Engineer: The target, a UvrD-helicase domain-containing protein from Gammaproteobacteria, is TSQGGMWVGTFHGLAHRLLRAHHMDANLPQDFQILDSEDQLRLLKRLIKAMNLDETQWPPRQAMWYINGQKDEGLRPHHIQSFGNPVEQTWQNVYKAYQEACDRAGLVDFAELLLRAHELWL

The starting nanobody is QVQLQESGGGLVQAGGSLRLSCAASGNIVKLDIVGWYRQAPGKEREFVAGIIVRLTDYADSVKGRFTISRDNAKNTVYLQMNSLKPEDTAVYYCAAFSYKVGREYWGQGTQVTVSS

Predicted starting complex, target first:
């Protein structure tokens, strides 16, 4: 909601303002949308199901923590090596599919927002 | 609990300068995502300047006069205010955002008064 507590929309407004002002430099479409944690979790749940993965063994929340953690370390899907670990390889596949879905829909999660801001100087 | 503290406000003549600081107590929260806002008596709070890492933006009314910057080593965000006008008189607030906790943190505000 736009006014569910005084400051919930303030972060979204700040992020939209700053990234819209720099959207070409950040390689974002002008009409991008910020994906909050709840929507990120919902998207991952849907994606994991579409990939025929058992949510009990591949919890969407763990996917979210993995993806956000990789982004916090500056790692895109193509930077990650599984070294033959099937669990890690599965999370990489989820990350790749998730990021492709976000890119197609113009969605930017919080960790992606920070990662793109950092990449402007790499 | 994270608390933000603004400092640097005060009374200044038109055309003067002030530098506001925003620091987190205990240096627990990284100030990567910070906004400055101001509220004049009888008016709604308005955006002044913001920073996400190194990306900055400003309200049109302060562009060219105000500069936001971040000192990562001190975990402090600054608002350099030059060429001050009576219209800049307001209480200035900083806000920091932690996406991992999903919370906004606000300071108590610092008064800036610009006399003509």
């Amino acid at each position: 909601t736009s006014q569910g507590g005084m400051w919930v929309g303030t972060f979204h407004g700040l992020a939209h303002r700053l990234l819209r002002a720099h959207h070409m430099d950040a390689n974002l479409p002008q009409d991008f949308q910020i994906l909050d944690s709840e929507d990120q979790l919902r998207l991952l749940k849907r994606l994991i199901k579409a990939m025929n993965l058992d949510e009990t063994q591949w919890p969407p929340r763990q996917a979210m923590w993995y993806i956000n953690g990789q982004k916090d370390e500056g790692l895109r899907p193509h930077h990650i090596q599984s070294f033959g670990n099937p669990v890690e390889q599965t999370w990489q596949n989820v990350y790749k599919a998730y990021q492709e879905a976000c890119d197609r829909a113009g969605l930017v999660d919080f960790a992606e927002l920070l990662l793109r801001a950092h990449e402007l100087w790499l | 609990q994270v608390q933000l503290q603004e400092s640097g406000g005060g009374l200044v003549q038109a055309g003067g300068s002030l530098r506001l600081s925003c620091a987190a107590s205990g240096n627990i929260v990284k100030l990567d995502i910070v906004g400055w806002y101001r509220q004049a008596p009888g008016k709604e709070r308005e955006f002044v300047a913001g920073i996400i890492v190194r990306l900055t933006d400003y309200a049109d009314s302060v562009k060219g006069r105000f500069t936001i910057s971040r000192d990562n080593a001190k975990n402090t965000v600054y608002l350099q205010m030059n060429s001050l006008k009576p219209e800049d008189t307001a209480v200035y607030y900083c806000a920091a955002f932690s996406y991992k906790v999903g919370r906004e943190y606000w300071g108590q505000g610092t008064q800036v008064t610009v006399s003509s």

Where do they meet?

Analyst: On a mostly helical surface, including target F11, L14, R17 and L18, and L114 through W121. Numbering is sequential along each chain, without an antibody scheme. Structures and binding effects here are computed, not measured.

Engineer: In the binder's CDR2, I52 touches target A15 and L18. What does I52L do?

Analyst: It is expected to help and becomes the running best. Leucine meets target L18, L19 and A117. Branching farther from the backbone may fit this hydrophobic patch better.

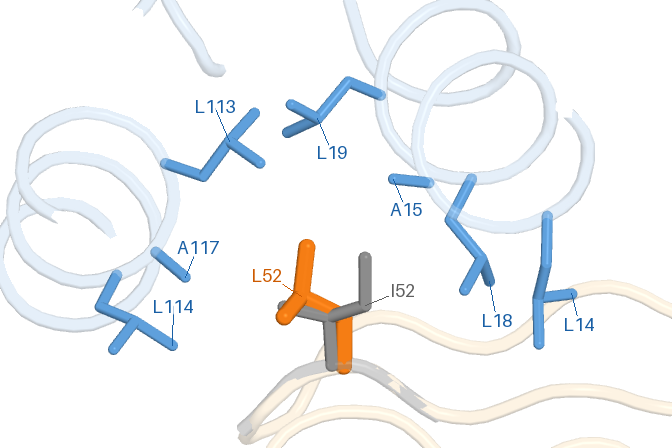
I52L near target L18, L19 and A117, with the old side chain gray, the new one orange and target residues blue. In every panel, a dashed line is a polar contact in that particular model; some don't hold up in repeat predictions, and the text doesn't count them.

Engineer: And I51W, where isoleucine only grazes target L18?

Analyst: That should hurt. No reliable pose emerges, perhaps because the large ring disturbs the nanobody's own packing.

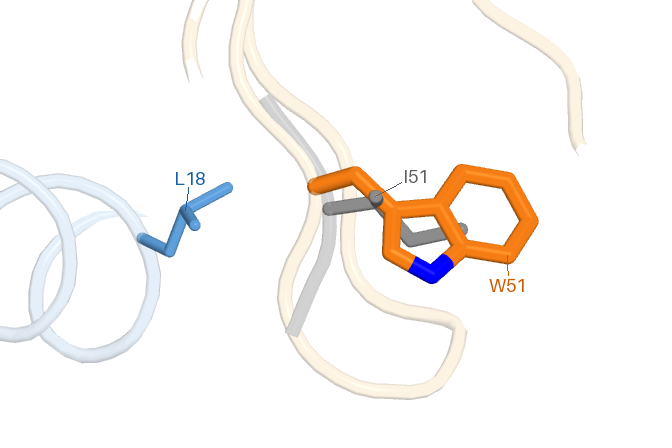
I51W beside target L18.

Engineer: In CDR3, Y99 now hydrogen-bonds to target N68 and touches F110, A111 and L114. What about Y99F?

Analyst: We expect it to help, so it carries forward. The ring contacts target F11, F110, L113 and L114, although binder K100 loses its salt bridge to target D72. Dropping the hydroxyl probably suits these nonpolar neighbors.

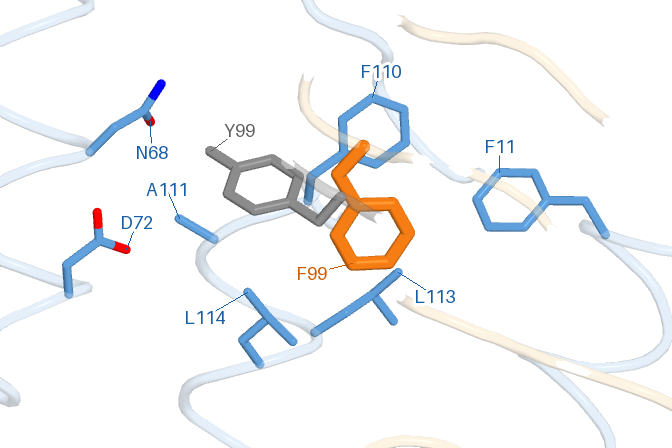
Y99F with target F11, N68, F110 and L114.

Engineer: Does F99W improve on that phenylalanine's four hydrophobic contacts?

Analyst: No, it is expected to hurt. Tryptophan keeps target F110 and L114 but trades F11 and L113 for N68 and A111, suggesting it is too bulky to sit the same way.

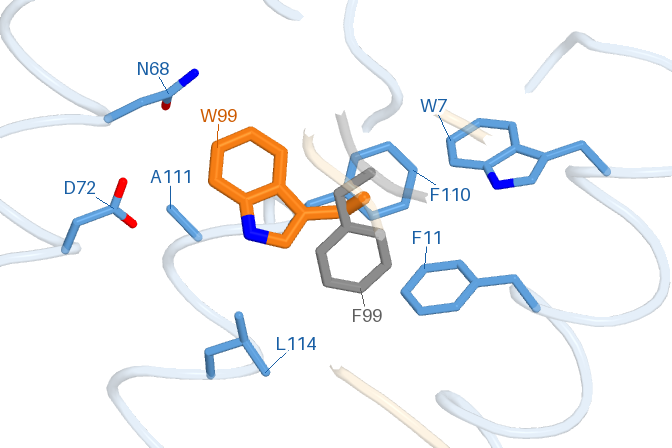
F99W with target F11, N68, F110 and L114.

Engineer: K30, in CDR1, has no lasting target contact. And with K30F?

Analyst: Predicted binding is about the same. Phenylalanine finds no partner either, and lysine stays.

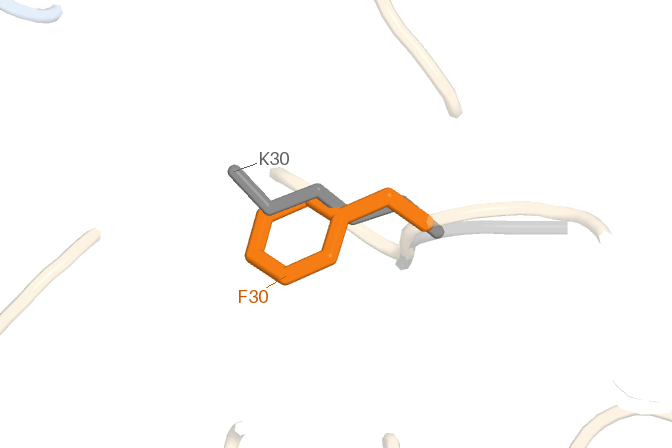
K30F, with no target residue close enough to draw.

Engineer: Consider I33R+G50P+Y58D. CDR1's I33 touches target F11, L14, A15 and L18. In CDR2, G50 skims L14 and L18, and Y58's backbone hydrogen-bonds to R17.

Analyst: Together they are expected to hurt badly, leaving no dependable pose. A buried charge or a strand-distorting proline could be responsible, but the effects cannot be separated.

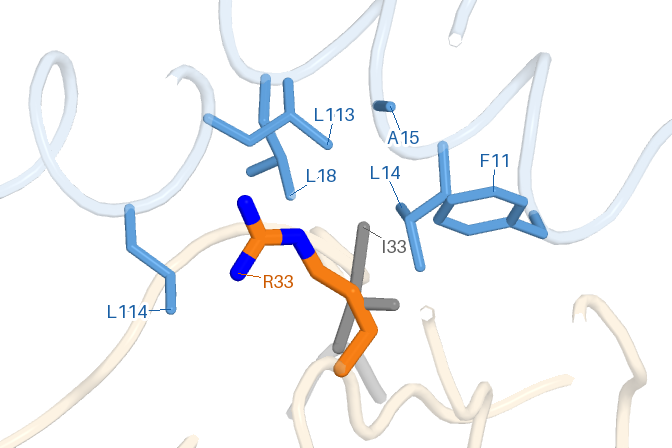
I33R laid onto the earlier pose, near target F11, L14, A15 and L18.

Engineer: What about V53D, where the CDR2 valine rests against target A117 and H118?

Analyst: Little difference is expected, so valine remains. Aspartate hydrogen-bonds to H118, which may just offset the lost packing.

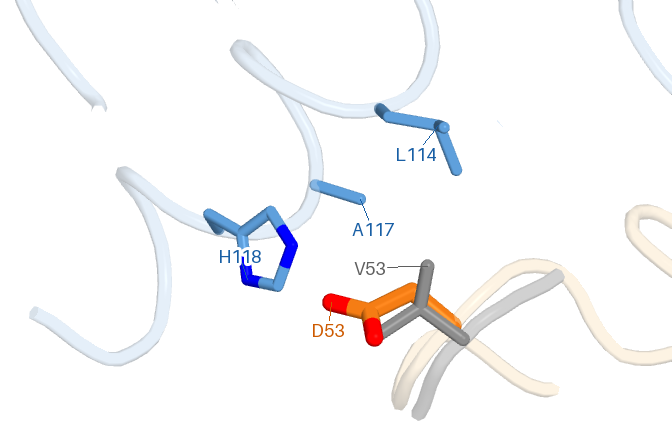
V53D near target A117 and H118.

Engineer: And G50S+L52M+F97V? G50 skims target L14 and L18, L52 now touches A117, and CDR3's F97 contacts F11 and F110.

Analyst: This variant should hurt. Serine still only skims, methionine reaches target L19, L113 and L114, and valine keeps only F11. Losing the aromatic ring may matter, though no replacement is isolated.

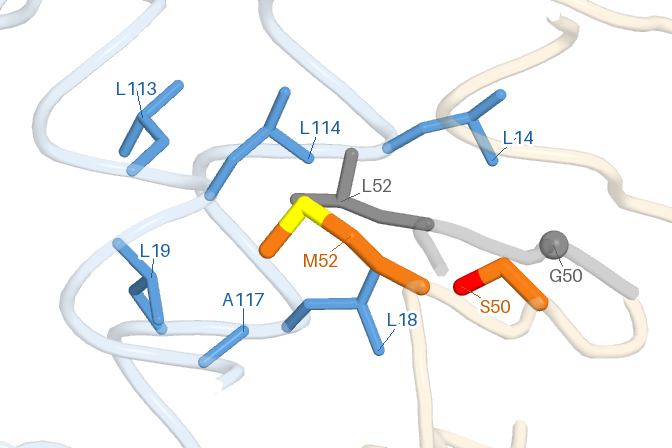
L52M and G50S near target L14, L18, L19 and A117.

Engineer: CDR2's D57 forms a salt bridge with target R17 and touches A21. How does D57W fare?

Analyst: It is expected to hurt severely, and the pose becomes uncertain. Tryptophan probably costs the charge pairing while crowding the helix.

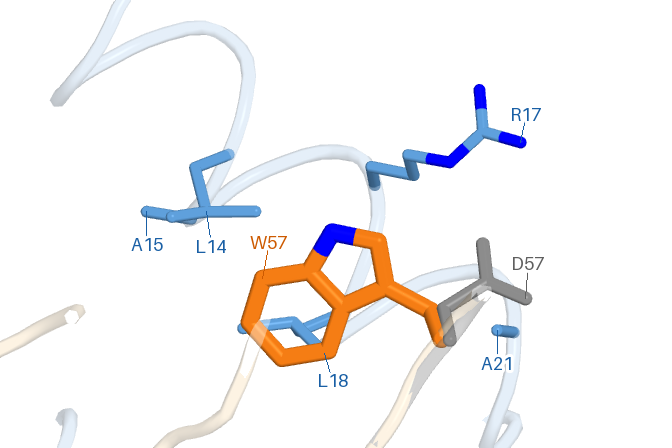
D57W laid onto the earlier pose, near target R17 and A21.

Engineer: Back at F99, against target F11, F110, L113 and L114, what does F99L do?

Analyst: The prediction is that it hurts. Leucine holds only F110 and L114. Given tyrosine and tryptophan too, shape seems to matter along with hydrophobicity.

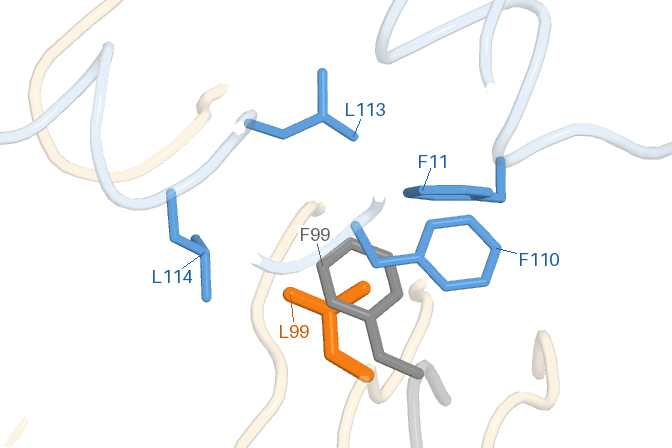
F99L with target F11, F110, L113 and L114.

Engineer: Take L55E+T56V+D57G in CDR2. L55 touches target H22, A117 and L120, T56's backbone hydrogen-bonds to H22, and D57 pairs with R17.

Analyst: Expect that to hurt greatly. No credible pose results. Removing both a hydrophobic contact and the salt bridge plausibly unseats the loop, but each replacement's share is unknown.

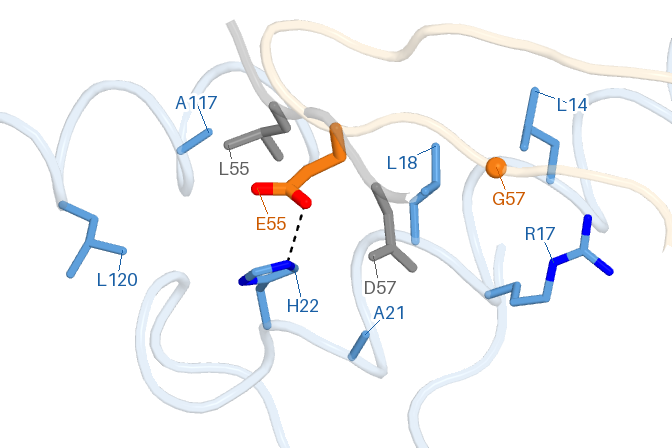
L55E and D57G near target R17, H22, A117 and L120.

Engineer: What of I33Y, where isoleucine lies among target F11, L14, A15 and L18?

Analyst: It is expected to hurt heavily, with no trustworthy pose. A rigid ring with a polar tip probably cannot fit there.

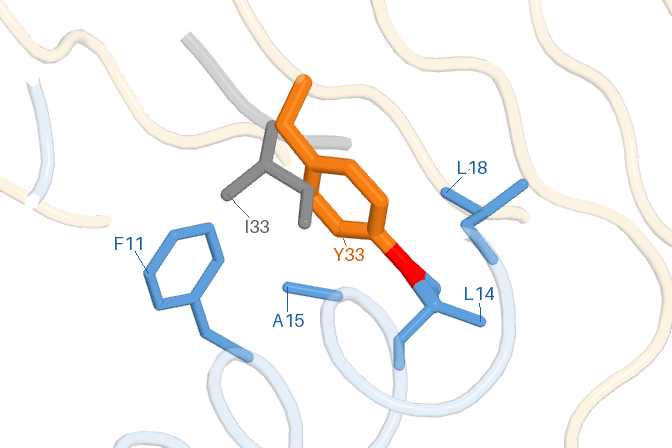
I33Y among target F11, L14, A15 and L18.

Engineer: And I33M, replacing that isoleucine against the same residues?

Analyst: It should help, and becomes the running best. Methionine keeps all four partners while the pose shifts: binder D32 gains a hydrogen bond to target W121, and binder L52 reaches target L120. The flexible, unbranched side chain may permit this reseating.

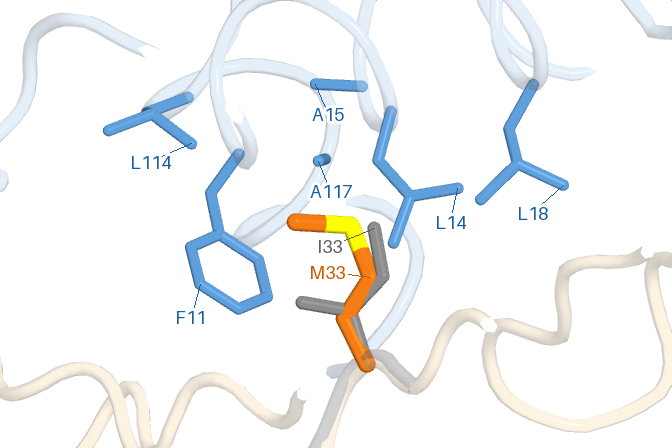
I33M near target F11, L14, A15 and L18, with the old binder laid onto the new pose.

Engineer: How about M33I+F99Y+K100S? M33 has those four partners, F99 now touches target A117, H118 and W121, and neighboring K100 has no stable contact.

Analyst: A large setback is predicted. The pose moves again, and binder D32 loses target W121. Isoleucine touches target F11, L14 and A15, tyrosine meets F110 and L114, and serine stays free. Undoing two favorable replacements is the likely cause, though serine's part is unknown.

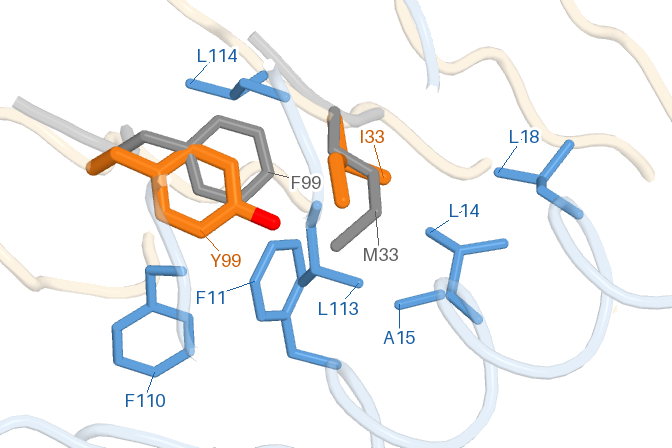
M33I and F99Y near target F11, L14, F110 and L114, with the old binder laid onto the new pose.

Engineer: And K30F+V34M+G102N? K30 and CDR3's G102 make no steady contact, while CDR1's V34 brushes target L14.

Analyst: The combination is expected to help, and all three carry forward. F30 now lies against target W121, and binder D32 hydrogen-bonds to target H118 and, through a backbone bond, to W121. M34 still only brushes L14, and N102 stays free. The shifted pose may let phenylalanine find a partner it lacked before, but no single replacement can claim the gain.

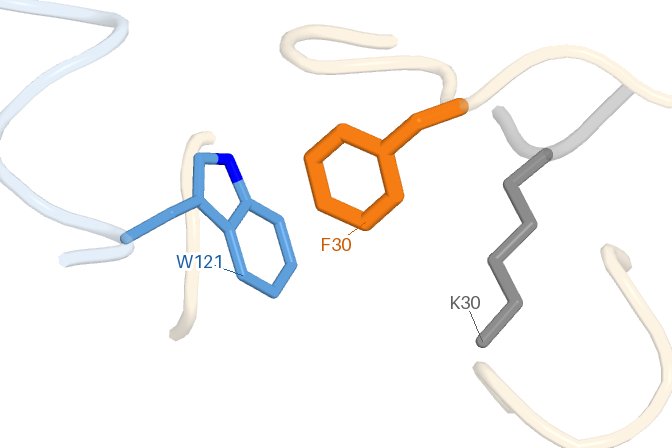
K30F beside target W121.

Engineer: With F30 against target W121, what does F30E do?

Analyst: We expect it to hurt sharply. Glutamate still touches W121, but binder D32 loses its bond to target H118, and binder M33 loses target A117. A charged side chain seems a poor substitute for ring-to-ring packing.

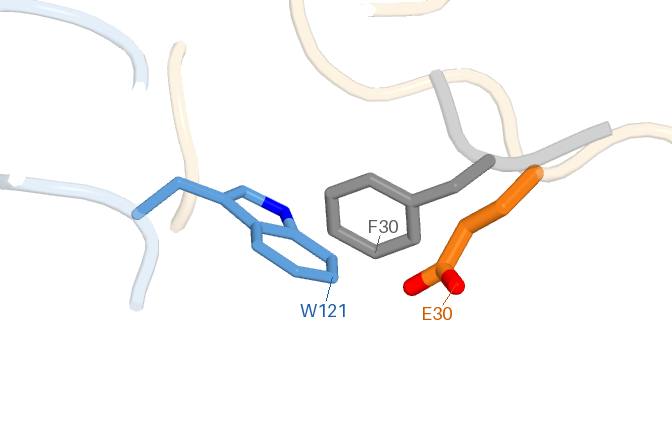
F30E beside target W121.

Engineer: L55 now touches target H22 and D25. What about L55G?

Analyst: That is expected to hurt. Glycine only grazes target L18, H22 and W121, and binder F30 loses W121. Leucine's bulk may brace the pose.

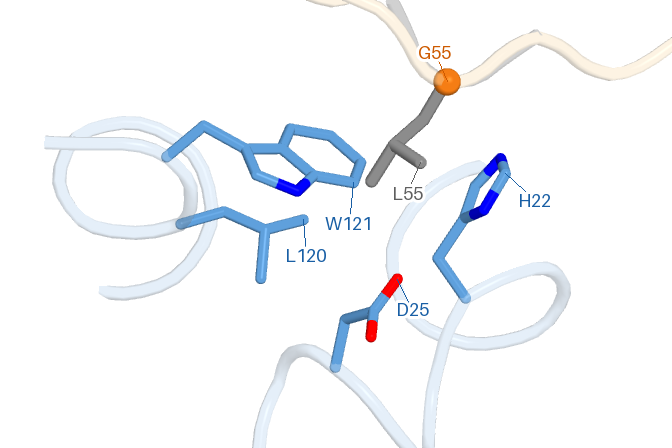
L55G near target H22, D25 and W121.

Engineer: And F30S, in place of the ring against target W121?

Analyst: It too should hurt substantially. Serine hardly reaches W121, and the same neighboring contacts disappear as with glutamate. Both results suggest this pose depends on a large hydrophobic side chain here.

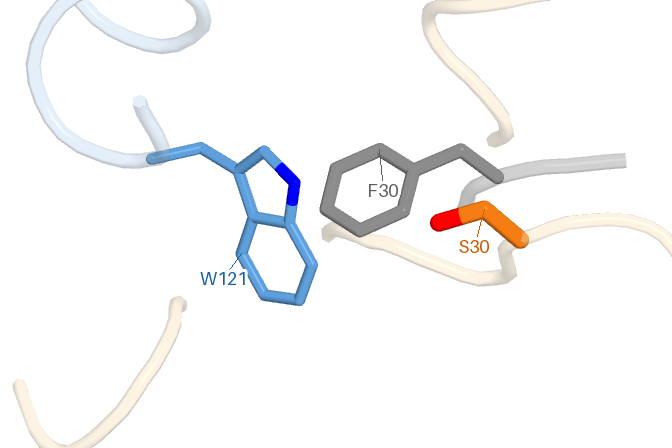
F30S beside target W121.

Engineer: Which design comes out best overall?

Analyst: The one with K30F+I33M+V34M+I52L+Y99F+G102N. Its predicted binding is far better than the start's, and its modelled interface is confident. The sequence is QVQLQESGGGLVQAGGSLRLSCAASGNIVFLDMMGWYRQAPGKEREFVAGILVRLTDYADSVKGRFTISRDNAKNTVYLQMNSLKPEDTAVYYCAAFSFKVNREYWGQGTQVTVSS

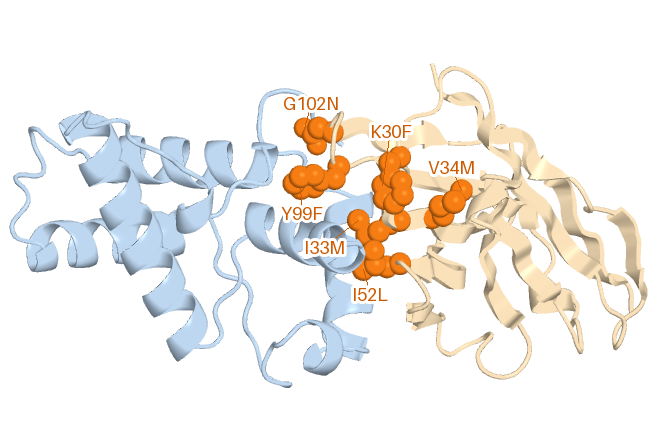
The final complex, with the target pale blue, the binder pale orange and side chains that differ from the start as orange spheres.

Engineer: So what does this target want from a binder?

Analyst: The predictions favor well-fitted hydrophobic side chains: flexible methionine at binder 33 against target F11, L14 and A15, leucine at 52 against L18, A117 and L120, and leucine at 55 beside H22 and D25. They favor phenylalanine at 99, finally seated near target L114, L115 and H118, and at 30 when the pose brings target W121 within reach. Around these, the best model has binder D57 paired with target R17, binder D32 bonded to target H118 and W121, and backbone bonds from binder T56 and Y58 to target H22 and R17.

They disfavor tyrosine at 33, tryptophan at 51 or 57, glycine at 55, tyrosine, tryptophan or leucine at 99, and glutamate or serine at 30.